Scientist: How does a small helical binder grip a site as polar as this one on the lactose phosphotransferase system repressor from an unclassified Streptomyces? It offers arginines, a histidine, a glutamine and an aspartate, all comfortable in water, and few greasy side chains.

The target sequence is MPRAQRTPGRGLPCEERRELIAGTVRTKGRVRVADLVRELGVSRMTIHRDLQHLDARGLVRRIRSGADSVDPVGPPDPVGPVDPTASTAPAA

Our starting minibinder, 94 residues long, is PPYVSEEELKRVYDEMMEVIVERLLKDDEEEREELRRAYEKLWKDEEFRRYARENYSWWLEVIRDPNRRVIRNIYFSLLDIAEEIEEEEEEEEQ

Computed backbone of the complex, before any changes:
Amino acid sequence: MPRAQRTPGRGLPCEERRELIAGTVRTKGRVRVADLVRELGVSRMTIHRDLQHLDARGLVRRIRSGADSVDPVGPPDPVGPVDPTASTAPAA
Amino acid sequence: PPYVSEEELKRVYDEMMEVIVERLLKDDEEEREELRRAYEKLWKDEEFRRYARENYSWWLEVIRDPNRRVIRNIYFSLLDIAEEIEEEEEEEEQ
């Protein structure tokens, strides 16, 4: 009596699955948790954990219900006590 | 991990909530109430408690050395999971 959609043999090792997720985000620009669950056949909790790890490594940008690519060109936003210098933004 | 009691897990979960409120939400009372509602719903769900157990060590690290990006990541996951639990309950009632 399966209570949840359990995929026999979960599919891919964690590292390989995370690489697929990061690649999908780069290709599509934005992915949703529900789509990743459907495509990869793993639980939602697994996807939440994967996105957390990828975001921590700067490979995706976590948003509500999914993740965005990290395509923005330019330096990351400064954190803490930093002086926004006038020359940090590319004017051209 | 069998060495984490439910009592200890709940304590760390509660501290994580305080860190989210203090470091991320602060003056936003609507978001604070939204998180509080999610907090109660999440803890009743068996699958979430398993998820929390898997995150126990990570949450301890975050509590000891708060980082805004990581805290926001955790906050988003908690809200998303709470919404997913509501969706599952609605589907079961149909």

Colleague: Any polar group it buries needs a partner to replace the lost water. The binder sets its third and fourth helices against a target helix, running through Arg44, Met45, His48, Gln52 and Asp55, and the strand and loop from Arg62 to Ser65. All structures here are computed, and every effect on binding comes from a calculated interface score rather than a measurement.

Scientist: What happens if we change the binder's tyrosine 51 to phenylalanine, in the third helix?

Colleague: That variant outperforms the start in silico and becomes the working design. Tyr51 rests against the target's Met45 and His48. Phe51 keeps both and adds Arg49, while the binder's Ser77 gains a hydrogen bond to the target's Gln52. The swap removes only a hydroxyl, so the ring may settle a little differently among these side chains in this setting.

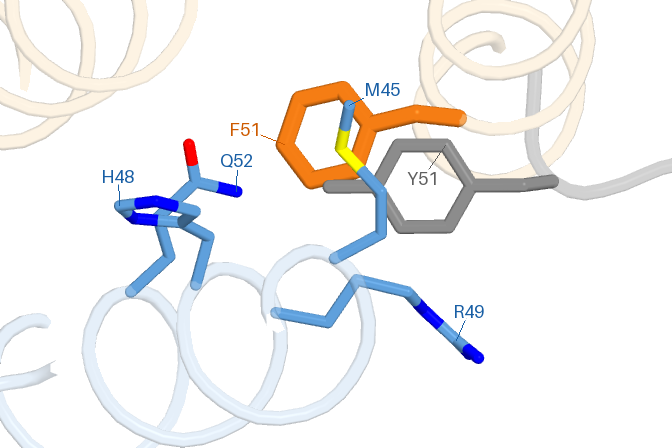
Tyrosine 51 to phenylalanine, with the old side chain in gray, the new one in orange, and the target's Met45, His48, Arg49 and Gln52 in blue. These views use one predicted model apiece and draw its polar contacts as dashes; the text goes by what most predictions agree on, which may be fewer bonds.

Scientist: And asparagine 73 to glycine together with serine 77 to threonine, both in the fourth helix?

Colleague: The pair is predicted to be advantageous, so both join Phe51 in the working design. Asn73 lies against the target's Gln52, Asp55 and Arg62, hydrogen bonding to the first two, whereas Gly73 only grazes Asp55 and Arg62. Thr77 keeps serine's hydrogen bond to Arg62, gives up Gln52, and leans on the target's His48, which the binder's Asp80 stops touching. Relief of crowding or threonine's extra methyl might outweigh the lost bonds, but neither swap can be credited alone.

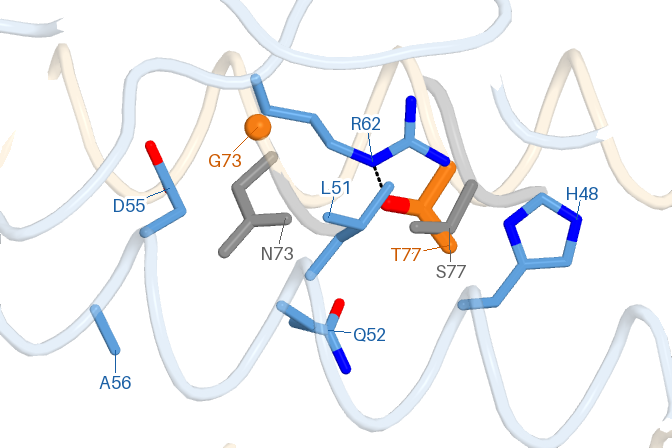
Asparagine 73 to glycine and serine 77 to threonine, with the target's His48, Leu51, Gln52, Asp55, Ala56 and Arg62.

Scientist: How does tryptophan 58 to phenylalanine fare, in the third helix?

Colleague: It is predicted to be tolerated, with no real gain, so Trp58 stays. Tryptophan covers the target's Gln52, and phenylalanine does the same while also reaching Ala56. A single ring seems enough to shelter that glutamine.

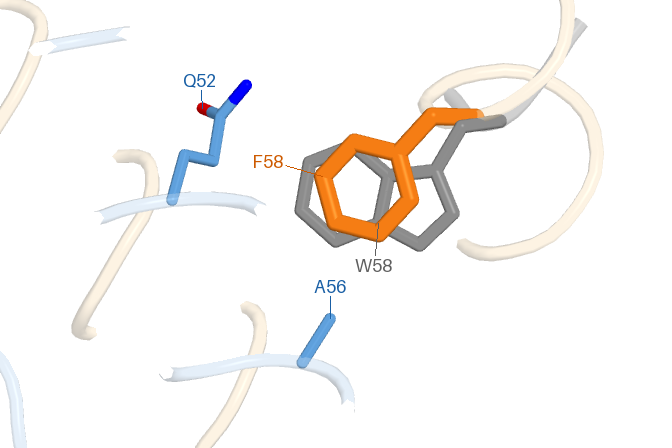
Tryptophan 58 to phenylalanine, beside the target's Gln52 and Ala56.

Scientist: What about arginine 72 to glutamate, in the fourth helix?

Colleague: The score is essentially unchanged, and the swap is left out. Arg72 has no lasting contact with the target, and Glu72 merely brushes the target's Arg61. The charges are complementary, but so glancing an encounter probably contributes little.

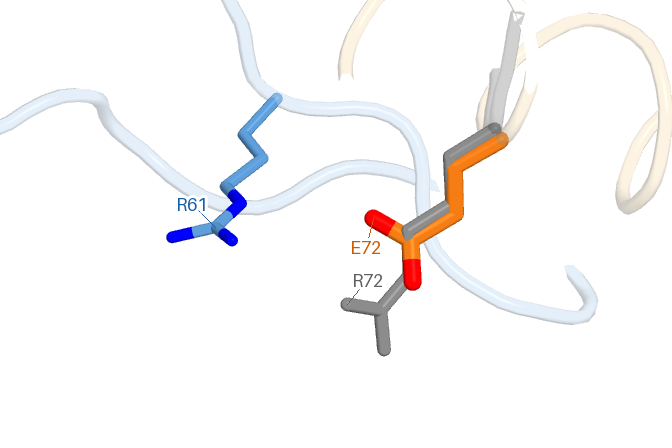
Arginine 72 to glutamate, near the target's Arg61.

Scientist: Suppose we combine phenylalanine 51 to serine with glycine 73 to arginine.

Colleague: That is expected to be a far weaker binder, and we keep the working design. No reliable docked arrangement emerges, so I can't describe new contacts. Serine removes the ring that sits against the target's Met45, His48 and Arg49, while arginine puts a long, positive chain near the target's Arg62. Either could be responsible, or both.

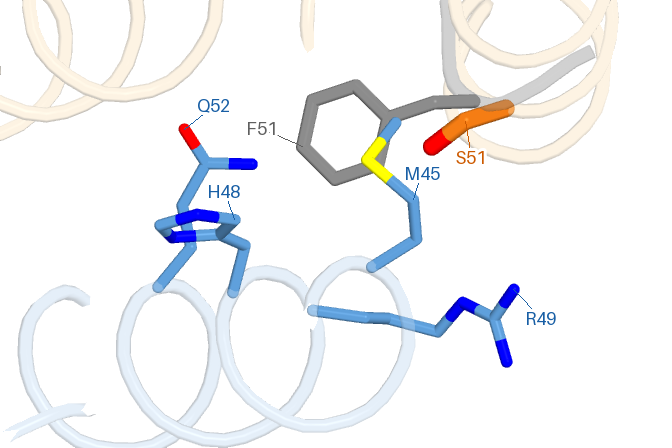
Phenylalanine 51 to serine, with the variant laid onto the earlier design's pose, beside the target's Met45, His48, Arg49 and Gln52.

Scientist: What if we take phenylalanine 51 to tyrosine, restoring the original residue?

Colleague: It comes out about level in silico, and Phe51 remains. Tyr51 now touches the target's Met45 and Arg49 and hydrogen bonds to Gln52. It loses His48, and the binder's Glu84 loses its salt bridge to the target's Arg44. With Gly73 and Thr77 present, the hydroxyl finds a partner, which may offset those losses. Phenylalanine's earlier advantage therefore seems to depend on its surroundings.

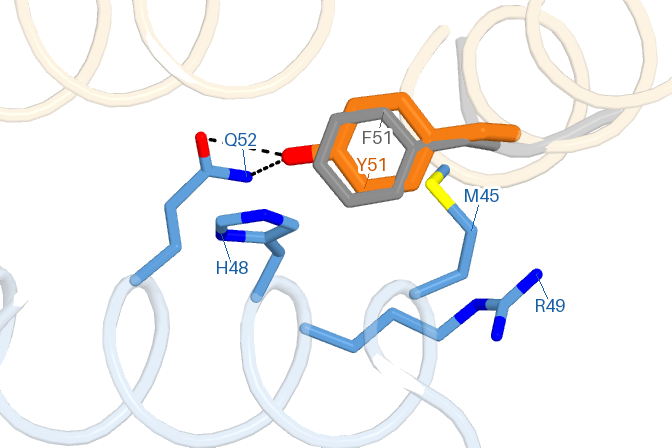
Phenylalanine 51 to tyrosine, among the target's Met45, His48, Arg49 and Gln52.

Scientist: And lysine 41 to isoleucine, in the second helix, along with arginine 72 to glutamate?

Colleague: Together they are predicted to be tolerated, but neither is adopted. Neither position holds a steady contact with the target before or after, which probably explains the indifference. The binder's Arg69 loses its hydrogen bond to the backbone of the target's Asp55, at no apparent cost.

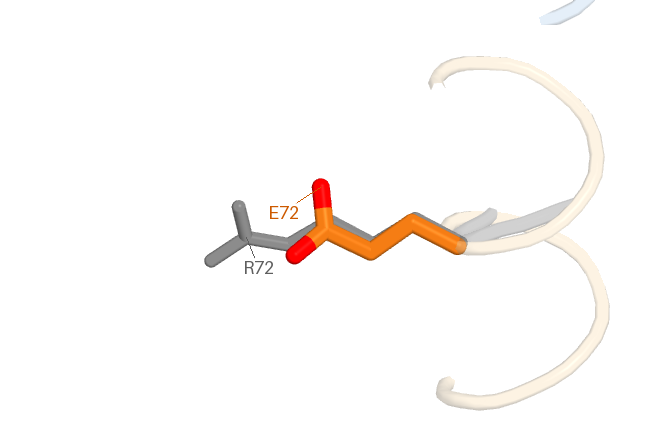
Arginine 72 to glutamate, with the old binder laid onto the new pose and no target residue close enough to draw.

Scientist: What does glutamate 47 to tryptophan do, in the third helix?

Colleague: It is predicted to be severely damaging, so Glu47 stays. Glutamate lies against the target's Met45, and tryptophan touches both Met45 and Arg44. That added contact doesn't explain such a large drop. My inference is that the bulky ring is hard to accommodate here without disturbing the overall fit.

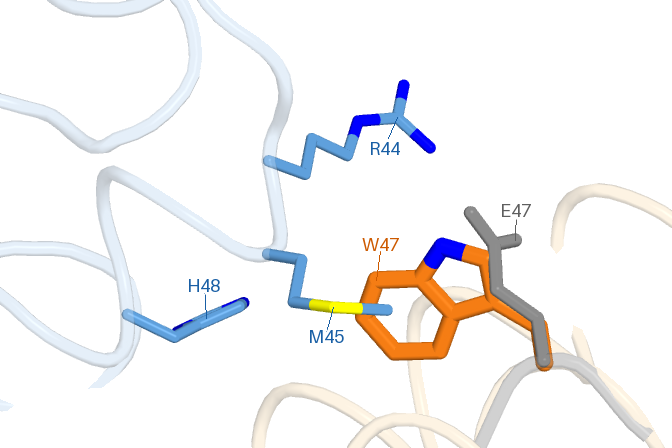
Glutamate 47 to tryptophan, with the old binder laid onto the new pose, near the target's Arg44, Met45 and His48.

Scientist: How about threonine 77 to isoleucine?

Colleague: That variant is inferior by the score, and we retain threonine. Isoleucine presses against the target's His48, Gln52 and Arg62, but cannot make threonine's hydrogen bond to Arg62. Elsewhere, the binder's Asp80 regains contact with His48, and its Glu87 forms a salt bridge with the target's Arg44. Those gains don't compensate, which suggests that a small side chain with a hydroxyl suits this polar spot better than a larger hydrocarbon.

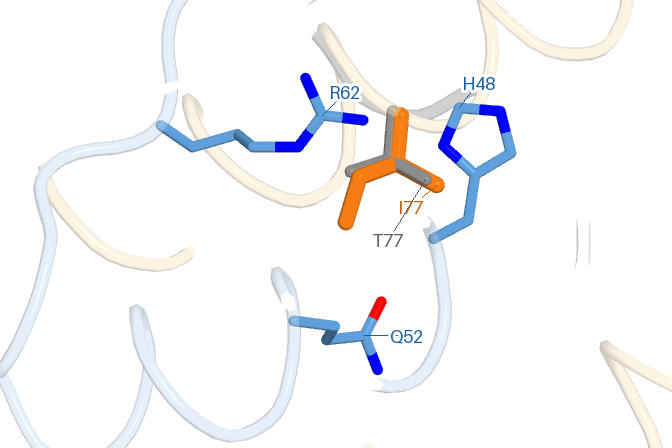
Threonine 77 to isoleucine, with the target's His48, Gln52 and Arg62.

Scientist: And tryptophan 58 to tyrosine?

Colleague: Its predicted binding is about the same, so the working design stands. Like phenylalanine, tyrosine keeps tryptophan's contact with the target's Gln52 and adds Ala56. The three aromatic residues appear interchangeable here, presumably because each offers a flat face to the glutamine.

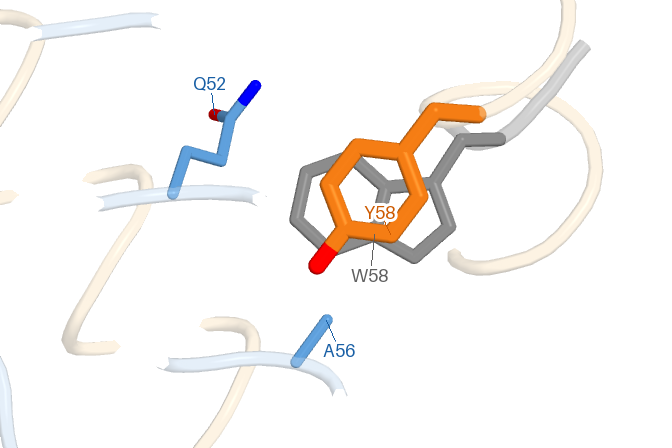
Tryptophan 58 to tyrosine, beside the target's Gln52 and Ala56.

Scientist: What comes of phenylalanine 76 to leucine plus glutamate 83 to arginine, both in the fourth helix?

Colleague: The combination is neutral by the score and isn't carried forward. Leucine lies along the target's Arg62, Ile63 and Arg64, just as phenylalanine does, so an aliphatic side chain seems able to cover that stretch. Arg83 forfeits glutamate's salt bridge to Arg64 and finds no stable replacement, and the binder's Asp80 no longer nestles against Arg64. Asp80 still pairs with its charge, though, which may make the second bridge dispensable.

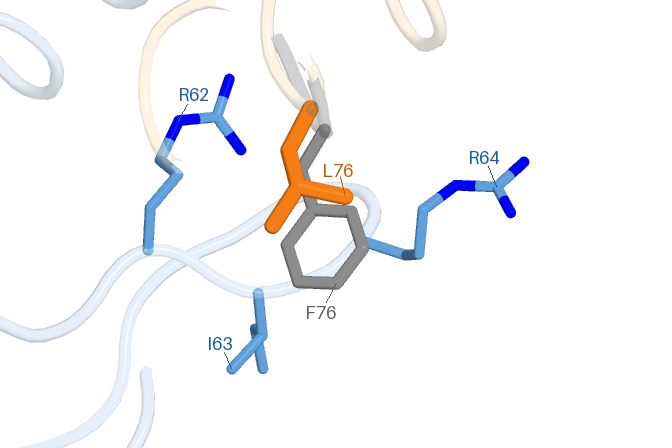
Phenylalanine 76 to leucine, against the target's Arg62, Ile63 and Arg64.

Scientist: What about glycine 73 to histidine?

Colleague: It underperforms in silico, so glycine stays. Where Gly73 hardly meets the target's Asp55 and Arg62, histidine contacts both, along with Leu51 and Gln52, and hydrogen bonds to Asp55. The ring may crowd the interface, or bury polar groups at a cost that one bond can't repay. That would fit the earlier gain when asparagine left, although that variant included another swap.

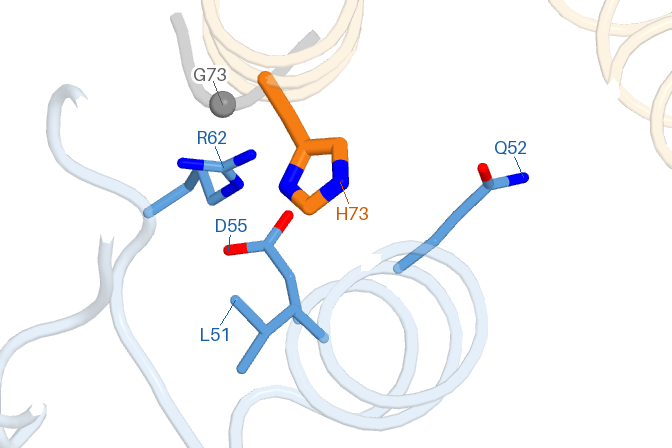
Glycine 73 to histidine, among the target's Leu51, Gln52, Asp55 and Arg62.

Scientist: Suppose glutamate 15 to glycine, in the binder's first helix, accompanies arginine 72 to glutamate.

Colleague: The prediction hardly moves, and neither swap is kept. Position 15 stays clear of the target with either residue. This time Glu72 makes a salt bridge with the target's Arg61, which the binder's Arg69 also touches. Across the variants carrying Glu72, that bridge comes and goes without changing the outcome, as one might expect of a peripheral ion pair competing with water.

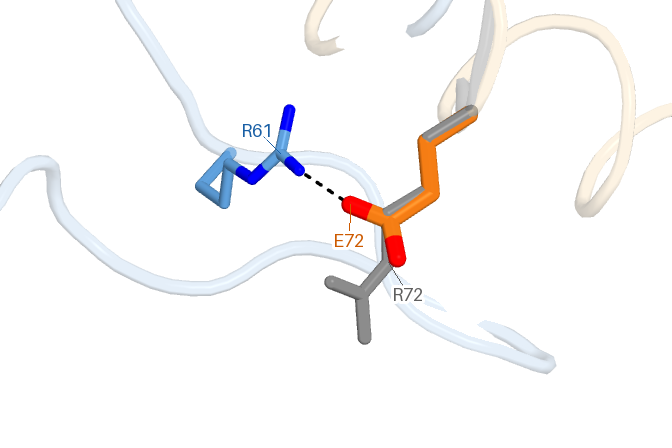
Arginine 72 to glutamate, with the old binder laid onto the new pose, beside the target's Arg61.

Scientist: How does tryptophan 58 to asparagine compare?

Colleague: We expect a weaker binder from that swap, so Trp58 is retained. Asparagine loses the contact with the target's Gln52 and makes no other that persists. The bridge from the binder's Glu84 to the target's Arg44 also disappears, but it does so in the tolerated Tyr51 variant too. The likelier cause is that a short, polar side chain can't cover Gln52 as the rings do.

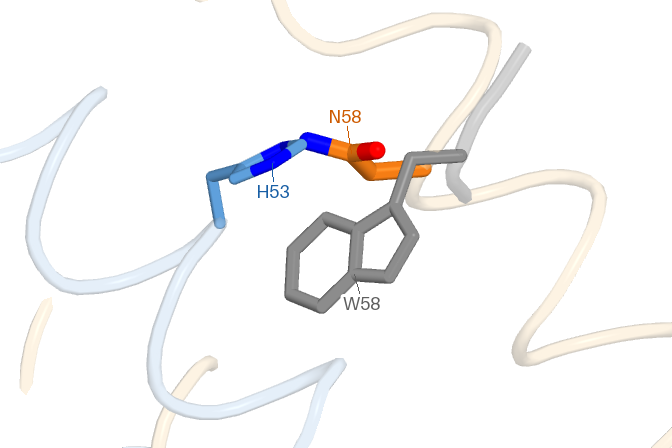
Tryptophan 58 to asparagine, with the old binder laid onto the new pose and the target's His53 drawn.

Scientist: And glutamate 47 to glutamine?

Colleague: This is predicted to be tolerated, without displacing glutamate. Glutamine has nearly the same shape and no charge, and its contact with the target's Met45 is fainter. The negative charge thus seems unnecessary, which points toward bulk as the trouble with tryptophan.

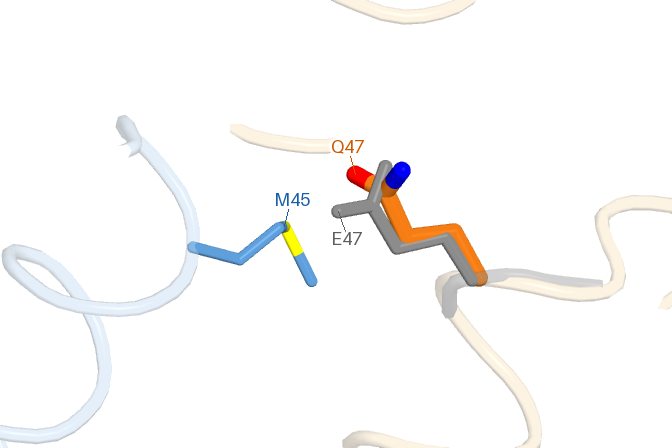
Glutamate 47 to glutamine, next to the target's Met45.

Scientist: What if glutamate 54 to glutamine, in the third helix, comes with arginine 69 to glutamate, in the fourth?

Colleague: The variant ties with the working design in silico and is set aside. Gln54 still touches the target's Arg49 but gives up glutamate's salt bridge to it. Glu69 only skims the target's Asp55, losing arginine's salt bridge and backbone hydrogen bond. Both ion pairs go with no net penalty, so I infer that neither is a main anchor.

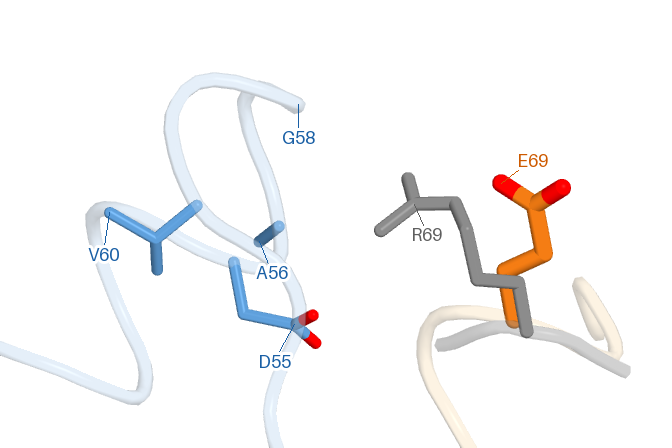
Arginine 69 to glutamate, near the target's Asp55, Ala56, Gly58 and Val60.

Scientist: And glutamate 47 to valine with glutamate 84 to arginine, in the third and fourth helices?

Colleague: That pair is far inferior by the score and is rejected. The prediction settles on no dependable placement for the binder. In the working design, Glu47 touches the target's Met45, while Glu84 fits against Arg44 and His48, with a salt bridge to the former and a hydrogen bond to the latter. Arg84 would put like charges together, a plausible culprit. But valine is short, branched and less suited to a helix, and its effect can't be separated.

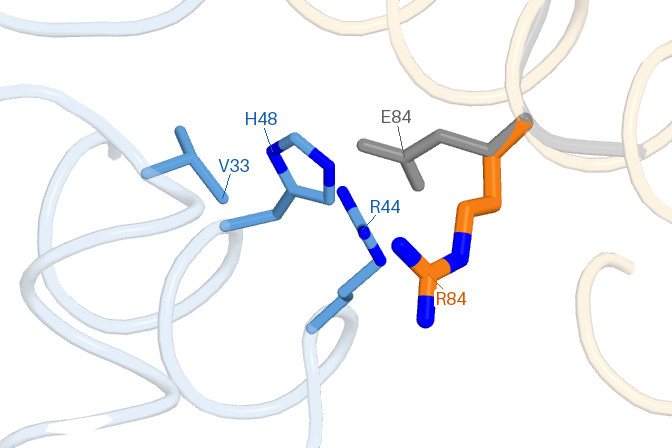
Glutamate 84 to arginine, with the variant laid onto the earlier design's pose, near the target's Val33, Arg44 and His48.

Scientist: Which design comes out best overall?

Colleague: The one carrying tyrosine 51 to phenylalanine, asparagine 73 to glycine and serine 77 to threonine. It is expected to be a stronger binder than the start, and its interface is predicted with confidence.

Its sequence is PPYVSEEELKRVYDEMMEVIVERLLKDDEEEREELRRAYEKLWKDEEFRRFARENYSWWLEVIRDPNRRVIRGIYFTLLDIAEEIEEEEEEEEQ

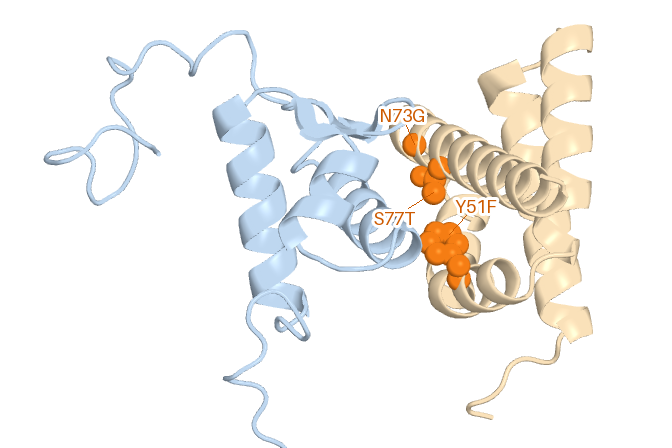
The whole final complex, with the target in pale blue, the binder in pale orange, and the side chains that differ from the start as orange spheres.

Scientist: So what does this target want from a binder?

Colleague: The predictions favor aromatic cover over its helix: phenylalanine or tyrosine at binder position 51, against the target's Met45 and Arg49, and tryptophan, phenylalanine or tyrosine at 58, over Gln52. They favor glycine at 73 together with threonine at 77, whose hydroxyl meets the target's Arg62. Position 76 appears to accept phenylalanine or leucine along the strand, and 47 takes glutamate or glutamine.

The best model also sets the binder's Asp80 against the target's Arg62 and Arg64, and its Glu84 against Arg44 and His48. Its Asn55 bonds to Gln52, with Leu79 and Ile81 supplying further packing, though none of these five is tested alone. Charges at binder positions 54, 69, 72 and 83 look negotiable.

The predictions argue against tryptophan at 47, asparagine at 58, histidine at 73 and isoleucine at 77, and against pairing Ser51 with Arg73 or Val47 with Arg84. On this polar surface, they favor side chains of fitting size and chemistry over those that simply touch more of the target.